# Reshaping a minibinder against a PIN domain protein

The binder covers a mostly helical surface on a PIN domain-containing protein from Gammaproteobacteria. One part of this surface is rich in charged and polar side chains, while the other presents valines, a phenylalanine and an alanine, bordered by threonine and lysine.

Target sequence: MLLVEGLSPIVIADTSVLINFLAIGRMDLIKRHSCRFLITDHVRQEITEHYQEQFSRLKEALEQGILEEISVIDPEEVETFAKLTKLESFGNGECACIAVALHRSYTLAIDDKKAIKQARLSCPTISIVTTEDLMVSMIKSGLITVNEADAIKNEWASSHKFKLKIHSFSDLI

The starting binder has 69 residues and meets the target with two helices and the loop between them.

Starting sequence: QSPEEIIEEYIEDVERHVDRYRKRLERLAKNAESLEEFEEQVETATRQFQAVLDYLKEAYGRELEEELQ

The two are predicted to dock like this:
């Protein structure tokens, strides 16, 4: 899909997707990606409190402009955020990311299937990418090879409790 | 829905968001590396929390007004 000339798509990223790249020290991939990546202050806080090993990498990414932080204050976004928090299965980061993506028409980066289902119920045409989708996009754009992506997949499975169902990213290309 | 039920729901929503905000502040206090960082992050969290309270007041106020007419 050709992007709008002179503009990159904007991606608002949930904690689970972001931590996958922080955990393996590969924010260089996010930096080189054609999209702009945003997080909410809720996502920053979740990483700070629950993933302290990655805290310095997160701060560095924010300082270098690899990630940009925003907050949910716009009245329509606040309404959506508040309504989503009534659903017991969603954390603040997920609620904030969905609210932003819905009302700003950003691409939502999120892996949680229940959150994806809820986002699509709220907006059937919402653009959603998973960690897996981001990796495929990086392979197709030449940022990494299939072999490098498979090595990352194996590291996720063996060291970070994140297992994709595919055998190799060659299955998705 | 009765006025009493609307007020109960409002209070429950406020309490839930107060609890979420309190937890956010506790985490910020534990993790801040400087006074400046703490103050900036608390300001952001507080602005968002106030925006949520303003929304709840307006939304439930409209429901209550409709039931009292």
């Amino acid at each position: 899909m050709l992007l709008v000339e002179g503009l990159s798509p904007i991606v608002i990223a949930d904690t689970s997707v972001l931590i996958n790249f922080l955990a393996i020290g590969r924010m260089d991939l996010i930096k080189r990606h054609s999209c702009r990546f945003l997080i909410t202050d809720h996502v920053r806080q979740e990483i700070t409190e629950h993933y302290q090993e990655q805290f310095s990498r997160l701060k560095e990414a924010l300082e270098q402009g690899i990630l940009e932080e925003i907050s949910v204050i716009d009245p329509e976004e606040v309404e959506t955020f508040a309504k989503l928090t009534k659903l017991e299965s969603f954390g603040n980061g997920e609620c904030a990311c969905i609210a932003v993506a819905l009302h700003r028409s950003y691409t939502l980066a999120i892996d949680d299937k229940k959150a994806i289902k809820q986002a699509r119920l709220s907006c059937p045409t919402i653009s959603i990418v998973t960690t897996e989708d981001l990796m495929v996009s990086m392979i197709k754009s030449g940022l990494i090879t299939v072999n490098e992506a498979d090595a990352i997949k194996n590291e996720w499975a063996s060291s970070h409790k994140f297992k994709l169902k595919i055998h190799s990213f060659s299955d998705l290309i | 829905q009765s006025p009493e039920e609307i007020i109960e729901e409002y209070i429950e929503d406020v309490e839930r968001h107060v609890d979420r905000y309190r937890k956010r502040l506790e985490r910020l206090a534990k993790n801040a590396e400087s006074l400046e960082e703490f103050e900036e992050q608390v300001e952001t969290a507080t602005r968002q929390f106030q925006a949520v309270l303003d929304y709840l007041k307006e939304a439930y106020g409209r429901e209550l007004e409709e039931e009292l007419q």

All structures and effects described here are predicted by computation, and none has been checked at the bench. Each candidate is built on the best design so far, called the reference, and compared with it. Target residues are marked as such, and all others belong to the binder.

## p.Thr44Tyr

The predicted verdict on p.Thr44Tyr is that binding worsens. Thr44, in the second helix, rests against target Asp41, whereas tyrosine only grazes target Asp41, Glu69 and Ser71. Arg16 also loses its hydrogen bond to the backbone of target Thr85. The large ring seems to find no snug site, and threonine stays.

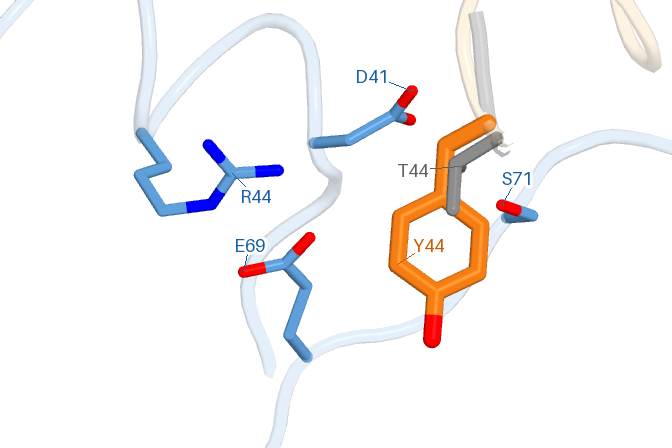
The p.Thr44Tyr change near target Asp41, Glu69 and Ser71, with the old side chain gray, the new one orange and target residues blue. Here and below, any dashes link polar atoms that lie close in one sampled model; the text follows the consensus of the predictions, so the two can differ.

## p.Arg27Ser and p.Val52Ile

Together, p.Arg27Ser and p.Val52Ile boost predicted affinity. In the first helix, position 27 trades a salt bridge with target Glu49 for a hydrogen bond. In the second, Ile52 meets target Val78 and Phe81 as valine does, perhaps filling the space better with its extra carbon. His17 loses contact with target Thr85. Neither change can be credited alone, and both enter the reference.

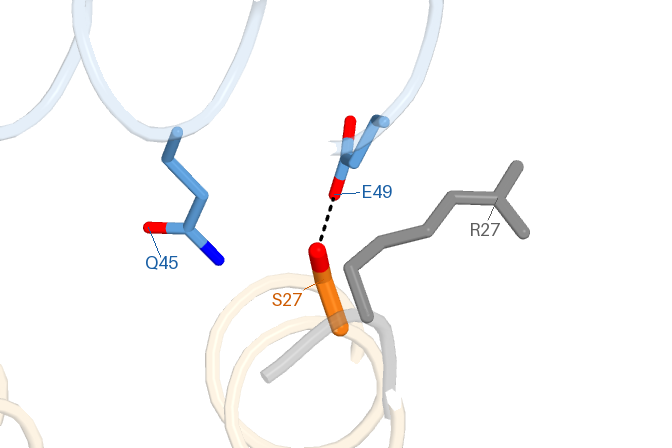
The p.Arg27Ser change beside target Gln45 and Glu49.

## p.Arg24Gln

In this binder, p.Arg24Gln is expected to reduce binding. From the first helix, Arg24 forms a salt bridge with target Asp41 and hydrogen bonds with target His42 and Gln45. Glutamine, shorter and uncharged, retains only the last of these partners. New contacts at Arg20 and Tyr60 apparently cannot compensate, so arginine stays.

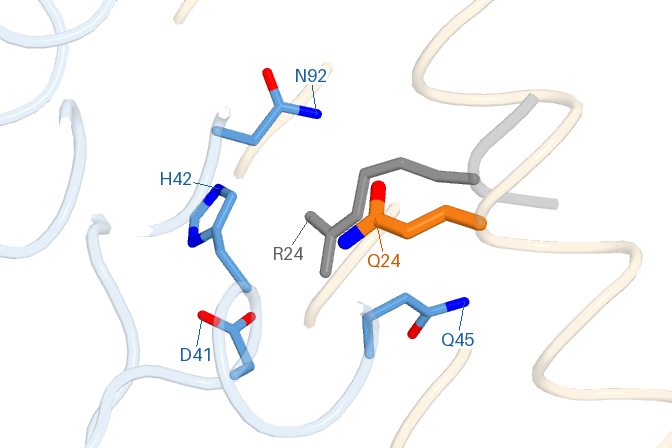
The p.Arg24Gln change among target Asp41, His42 and Gln45.

## p.Arg24Ser and p.Glu33Leu

With p.Arg24Ser and p.Glu33Leu, the modelled hold on the target is far looser. Ser24 keeps only a backbone hydrogen bond to target Gln45. In the loop, Leu33 touches target Lys59 but gives up glutamate's salt bridge to it and the contact with target Phe55. Removing two charge pairs at once plausibly explains the large loss, and both changes are dropped.

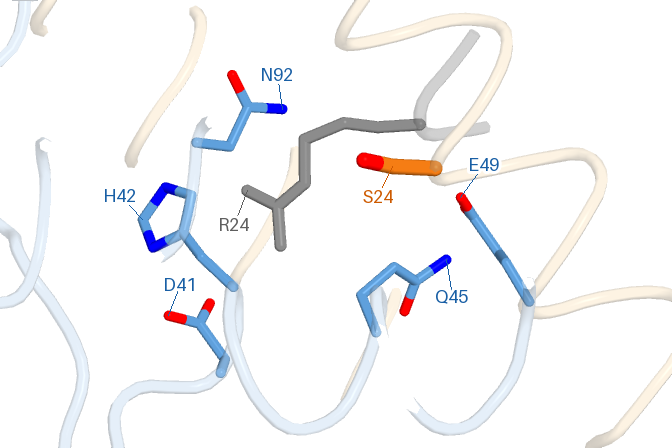
The p.Arg24Ser change facing target Asp41, His42 and Gln45.

## p.Glu37Gly and p.Gln48Tyr

For p.Glu37Gly with p.Gln48Tyr, both in the second helix, the computed verdict is weaker binding. Tyr48 exchanges a hydrogen bond to target Asp41 for broader packing across target His42, Val72, Val78 and Phe81. Gly37 loses the salt bridge to target Lys59 and may destabilize the helix. Either change could be responsible, and neither is kept.

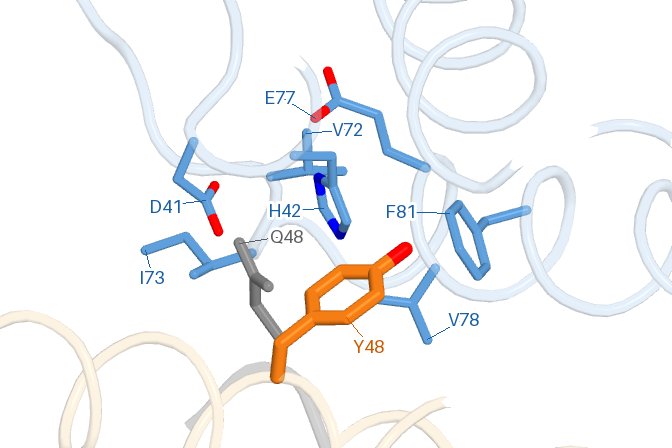
The p.Gln48Tyr change near target His42, Val72, Val78 and Phe81.

## p.Arg16Asn

The p.Arg16Asn change largely spares predicted affinity. Arg16, in the first helix, hydrogen-bonds to target Thr85 and leans on target Lys86, while asparagine scarcely reaches the threonine. His17 gains its own hydrogen bond to target Thr85, which may offset the loss. The reference stands.

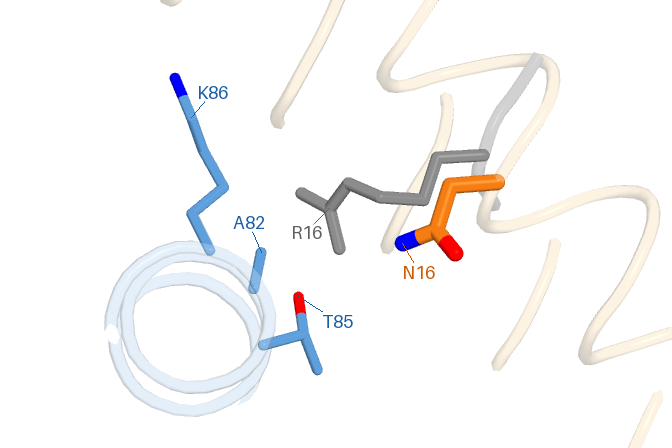
The p.Arg16Asn change beside target Thr85 and Lys86.

## p.Gln48Leu

In this binder, p.Gln48Leu boosts modelled binding. Leucine gives up the hydrogen bond to target Asp41, keeps contact with target Val72 and adds target Phe81. The gain comes even though Glu37 loses its salt bridge, suggesting that a modest nonpolar side chain suits this hydrophobic patch better than an amide. Leu48 joins the reference.

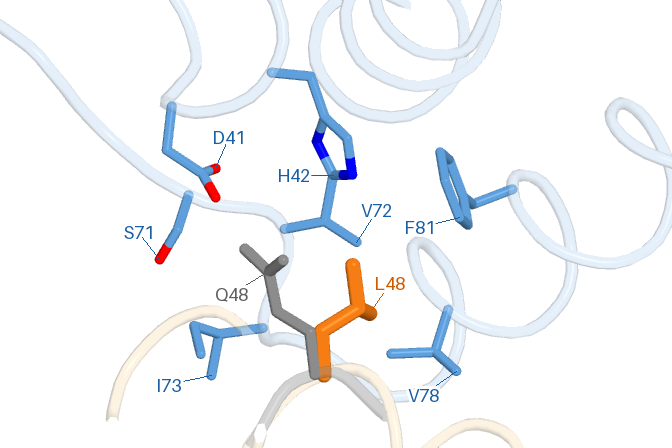
The p.Gln48Leu change near target Asp41, Val72 and Phe81.

## p.Asp13Glu, p.His17Arg, p.Glu33Arg and p.Leu48Met

Combining p.Asp13Glu, p.His17Arg, p.Glu33Arg and p.Leu48Met makes the predicted hold far looser. The binder cannot be placed reliably, so its new contacts are unknown. In the reference, Asp13 and Glu33 pair with target Lys86 and Lys59, His17 touches target Ala82, and Leu48 covers the hydrophobic patch. Arg33 might repel target Lys59, but no single cause can be assigned. All four are discarded.

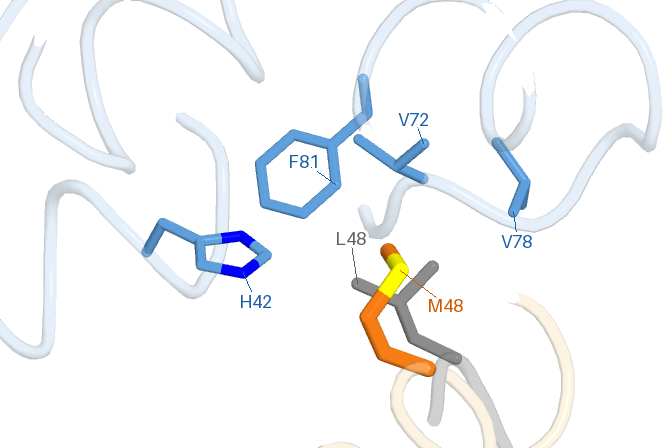
The p.Leu48Met change with target Val72, Val78 and Phe81.

## p.Arg16Phe

The verdict on p.Arg16Phe is that predicted binding holds steady. The ring cannot make arginine's hydrogen bonds, but it lies against target Thr85 and Lys86. As with asparagine, those bonds appear dispensable. The reference keeps arginine.

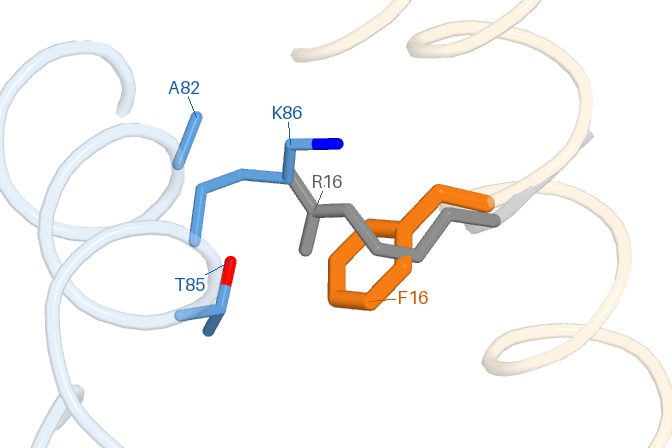
The p.Arg16Phe change beside target Thr85 and Lys86.

## p.Arg16Phe and p.Leu28Tyr

Pairing p.Arg16Phe with p.Leu28Tyr compromises computed affinity. Phe16 sits as before, and Tyr28, in the first helix, adds a hydrogen bond to leucine's partner, target Gln45. However, Arg24 loses its backbone hydrogen bond to that residue, and Arg20 leaves target Thr85. Since Phe16 alone is neutral, the bulky tyrosine is the likely cause. The pair is set aside.

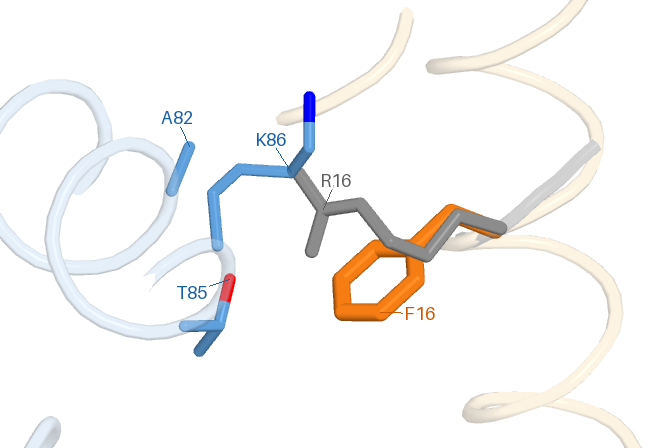
The p.Arg16Phe change in this pair, with target Ala82, Thr85 and Lys86.

## p.His17Phe and p.Arg20His

In this binder, p.His17Phe and p.Arg20His leave expected binding about the same. Both lie in the first helix. Phe17 preserves the contact with target Ala82, while His20 only brushes target Asn92, losing arginine's hydrogen bond there and its contact with target Thr85. The contacts do not explain why this costs so little. The reference is unchanged.

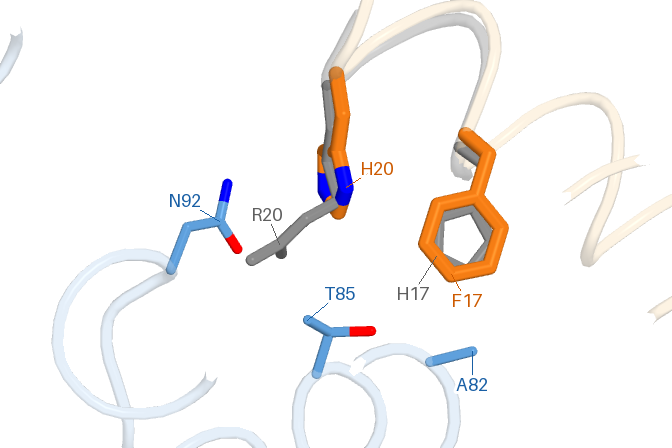
The p.His17Phe and p.Arg20His changes near target Ala82, Thr85 and Asn92.

## p.Arg16Phe, p.His17Phe, p.Arg20His and p.Asn31Phe

With p.Arg16Phe, p.His17Phe, p.Arg20His and p.Asn31Phe together, the modelled hold is tighter. Phe16 now reaches target Glu88 as well as Thr85 and Lys86, and Phe17 spreads over target Ala82, Thr85 and Lys86. His20 meets target Phe81 and hydrogen-bonds to target Asn92. Near the end of the same helix, Phe31 keeps asparagine's contact with target Thr48 and adds target Glu49.

The rings may seat the helix better by covering the carbon-rich parts of polar side chains. Only Phe31 is untried in earlier candidates, but it is not tested alone, and the other three sit differently here. All four enter the reference as a group.

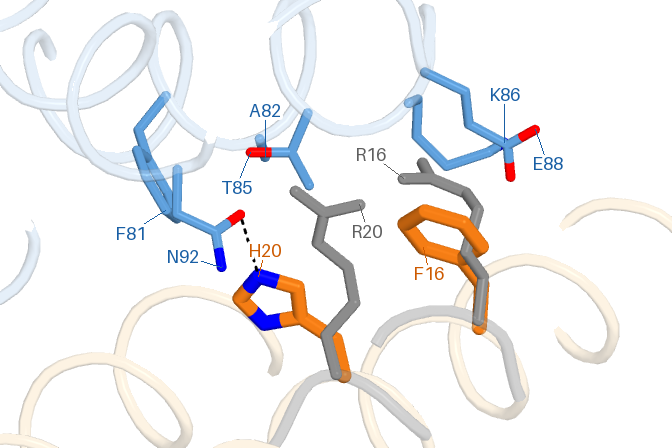
The p.Arg16Phe and p.Arg20His changes among target Phe81, Thr85, Lys86, Glu88 and Asn92.

## p.Phe17Leu

The computed verdict on p.Phe17Leu is much weaker binding. Phenylalanine spans target Ala82, Thr85 and Lys86, whereas leucine yields no trustworthy arrangement of the complex. Histidine and phenylalanine are both accommodated here, so a flat ring may matter more than hydrophobicity alone. Phe17 stays.

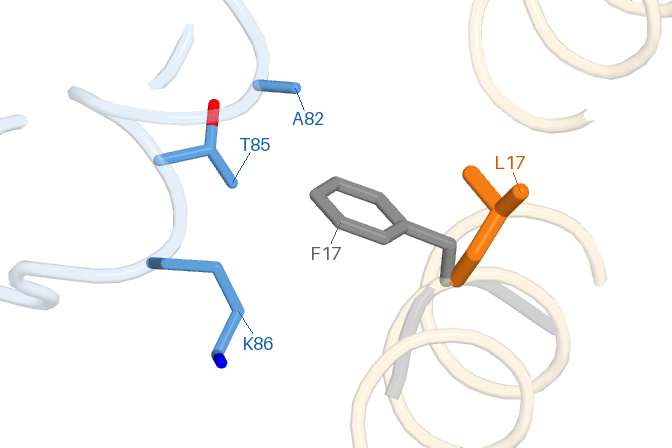
The p.Phe17Leu variant laid onto the reference pose, beside target Ala82, Thr85 and Lys86.

## p.Glu33Gln

The p.Glu33Gln change has little effect on predicted affinity. Glutamine still rests on target Phe55 and replaces the salt bridge to target Lys59 with a hydrogen bond. A neutral polar partner for the lysine seems sufficient, though the reference retains glutamate.

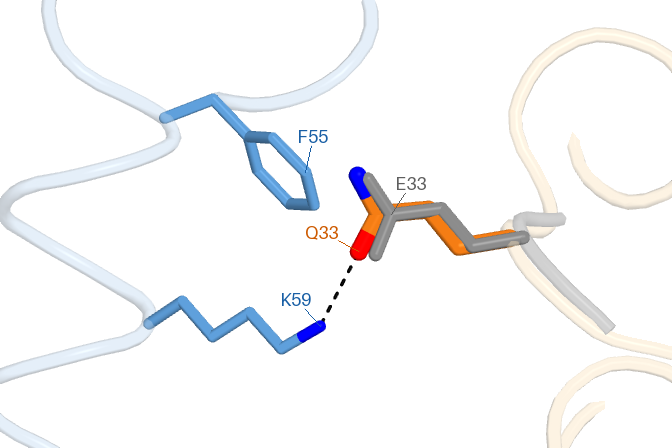
The p.Glu33Gln change beside target Phe55 and Lys59.

## p.Phe31Tyr

In this binder, p.Phe31Tyr does not appreciably alter modelled binding. The ring stays against target Thr48 and Glu49, and its hydroxyl adds a hydrogen bond to target Gln52. That bond may merely replace one with water. Phe31 is retained.

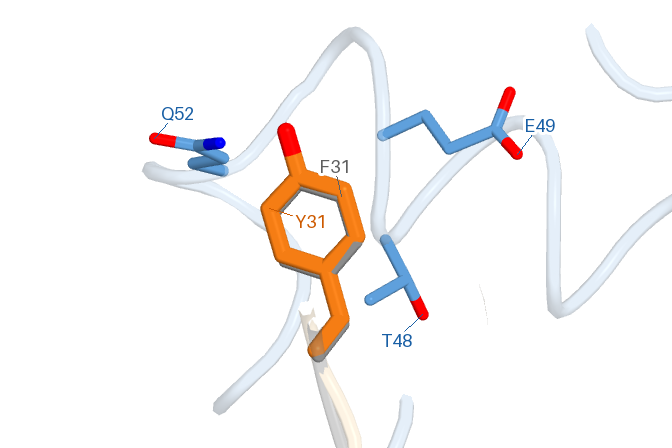
The p.Phe31Tyr change near target Thr48, Glu49 and Gln52.

## p.Thr44Ile

After p.Thr44Ile, the expected hold is neither tighter nor looser. Both side chains branch close to the backbone and rest against target Asp41. Given the tyrosine result, compact shape appears more important here than a hydroxyl. Thr44 remains.

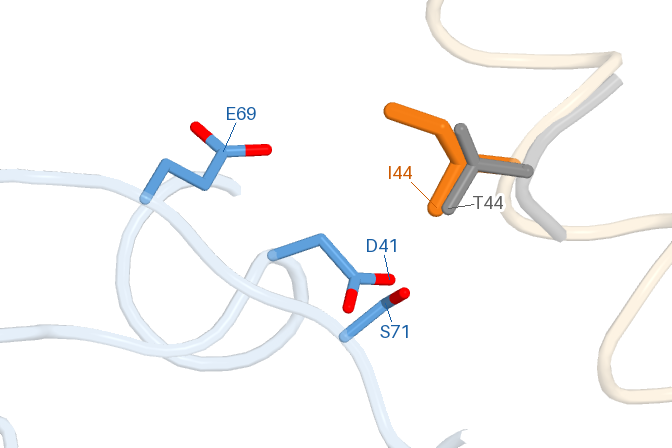
The p.Thr44Ile change near target Asp41, Glu69 and Ser71.

## p.Asp13Glu, p.Phe16Pro, p.Arg24Tyr and p.Leu48Pro

For p.Asp13Glu, p.Phe16Pro, p.Arg24Tyr and p.Leu48Pro, the predicted verdict is far poorer binding. No dependable pose emerges. Proline lacks the backbone hydrogen that a helix needs, and here it replaces a packing residue in each helix. Tyr24 also cannot reproduce the salt bridge to target Asp41. These are plausible causes rather than isolated ones, and the whole set is rejected.

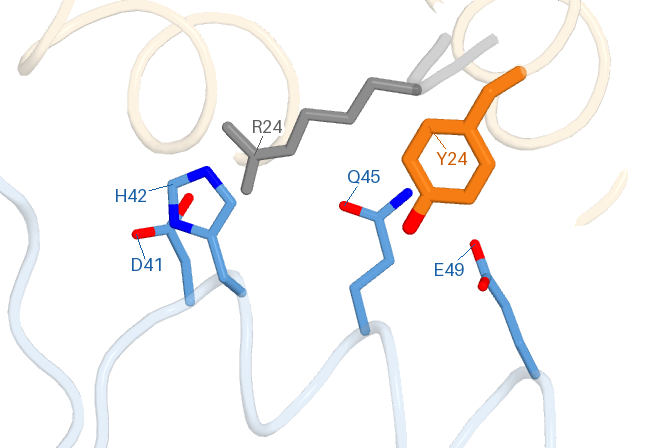
The p.Arg24Tyr change laid onto the reference pose, near target Asp41, His42 and Gln45.

## p.Ser27Arg and p.Ile52Met

The combination of p.Ser27Arg and p.Ile52Met lowers computed affinity. Arg27 touches target Glu49 but neither keeps serine's hydrogen bond nor recovers its original salt bridge. Met52 still meets target Val78 and Phe81, though its flexible chain may cost more to hold in place. The effects cannot be separated, and the reference stands.

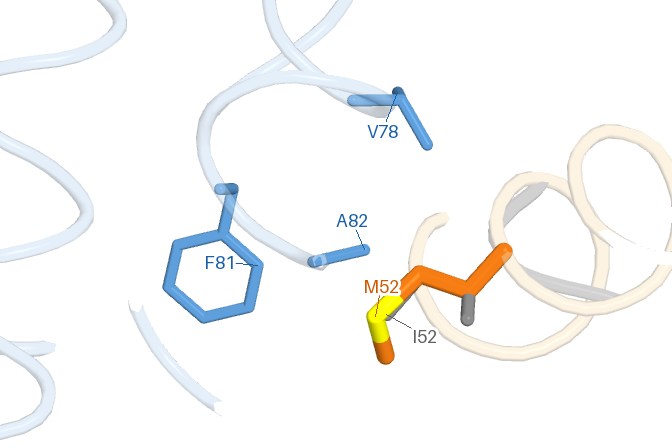
The p.Ile52Met change beside target Val78, Phe81 and Ala82.

## What this target wants from a binder

The best design carries p.Arg16Phe, p.His17Phe, p.Arg20His, p.Arg27Ser, p.Asn31Phe, p.Gln48Leu and p.Val52Ile. It is predicted to bind far better than the starting binder, with a confidently modelled interface.

Final sequence: QSPEEIIEEYIEDVEFFVDHYRKRLESLAKFAESLEEFEEQVETATRLFQAILDYLKEAYGRELEEELQ

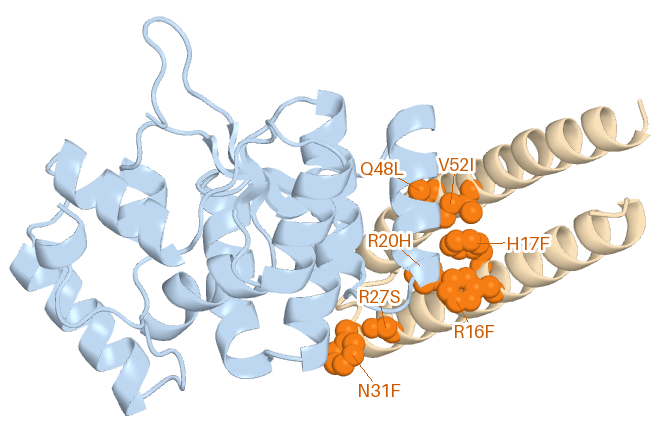
The final complex, with the target pale blue, the binder pale orange and side chains that differ from the start as orange spheres.

The predictions favor a polar anchor flanked by close packing. Arg24 provides the anchor at target Asp41, His42 and Gln45, while branched nonpolar residues at 48 and 52 cover target Val72, Val78 and Phe81. Rings at 16, 17, 20 and 31 are favored as a group, with the clearest individual evidence for Phe17. At the edges, the best design pairs Asp13 with target Lys86 and Ser27 with target Glu49.

The models leave room for glutamine at 33, tyrosine at 31 and isoleucine at 44. They disfavor shortening Arg24, leucine at 17, and tyrosine at 44 and probably at 28. Proline or glycine within the helices and a positive charge facing target Lys59 also look best avoided, although that evidence comes only from combined changes.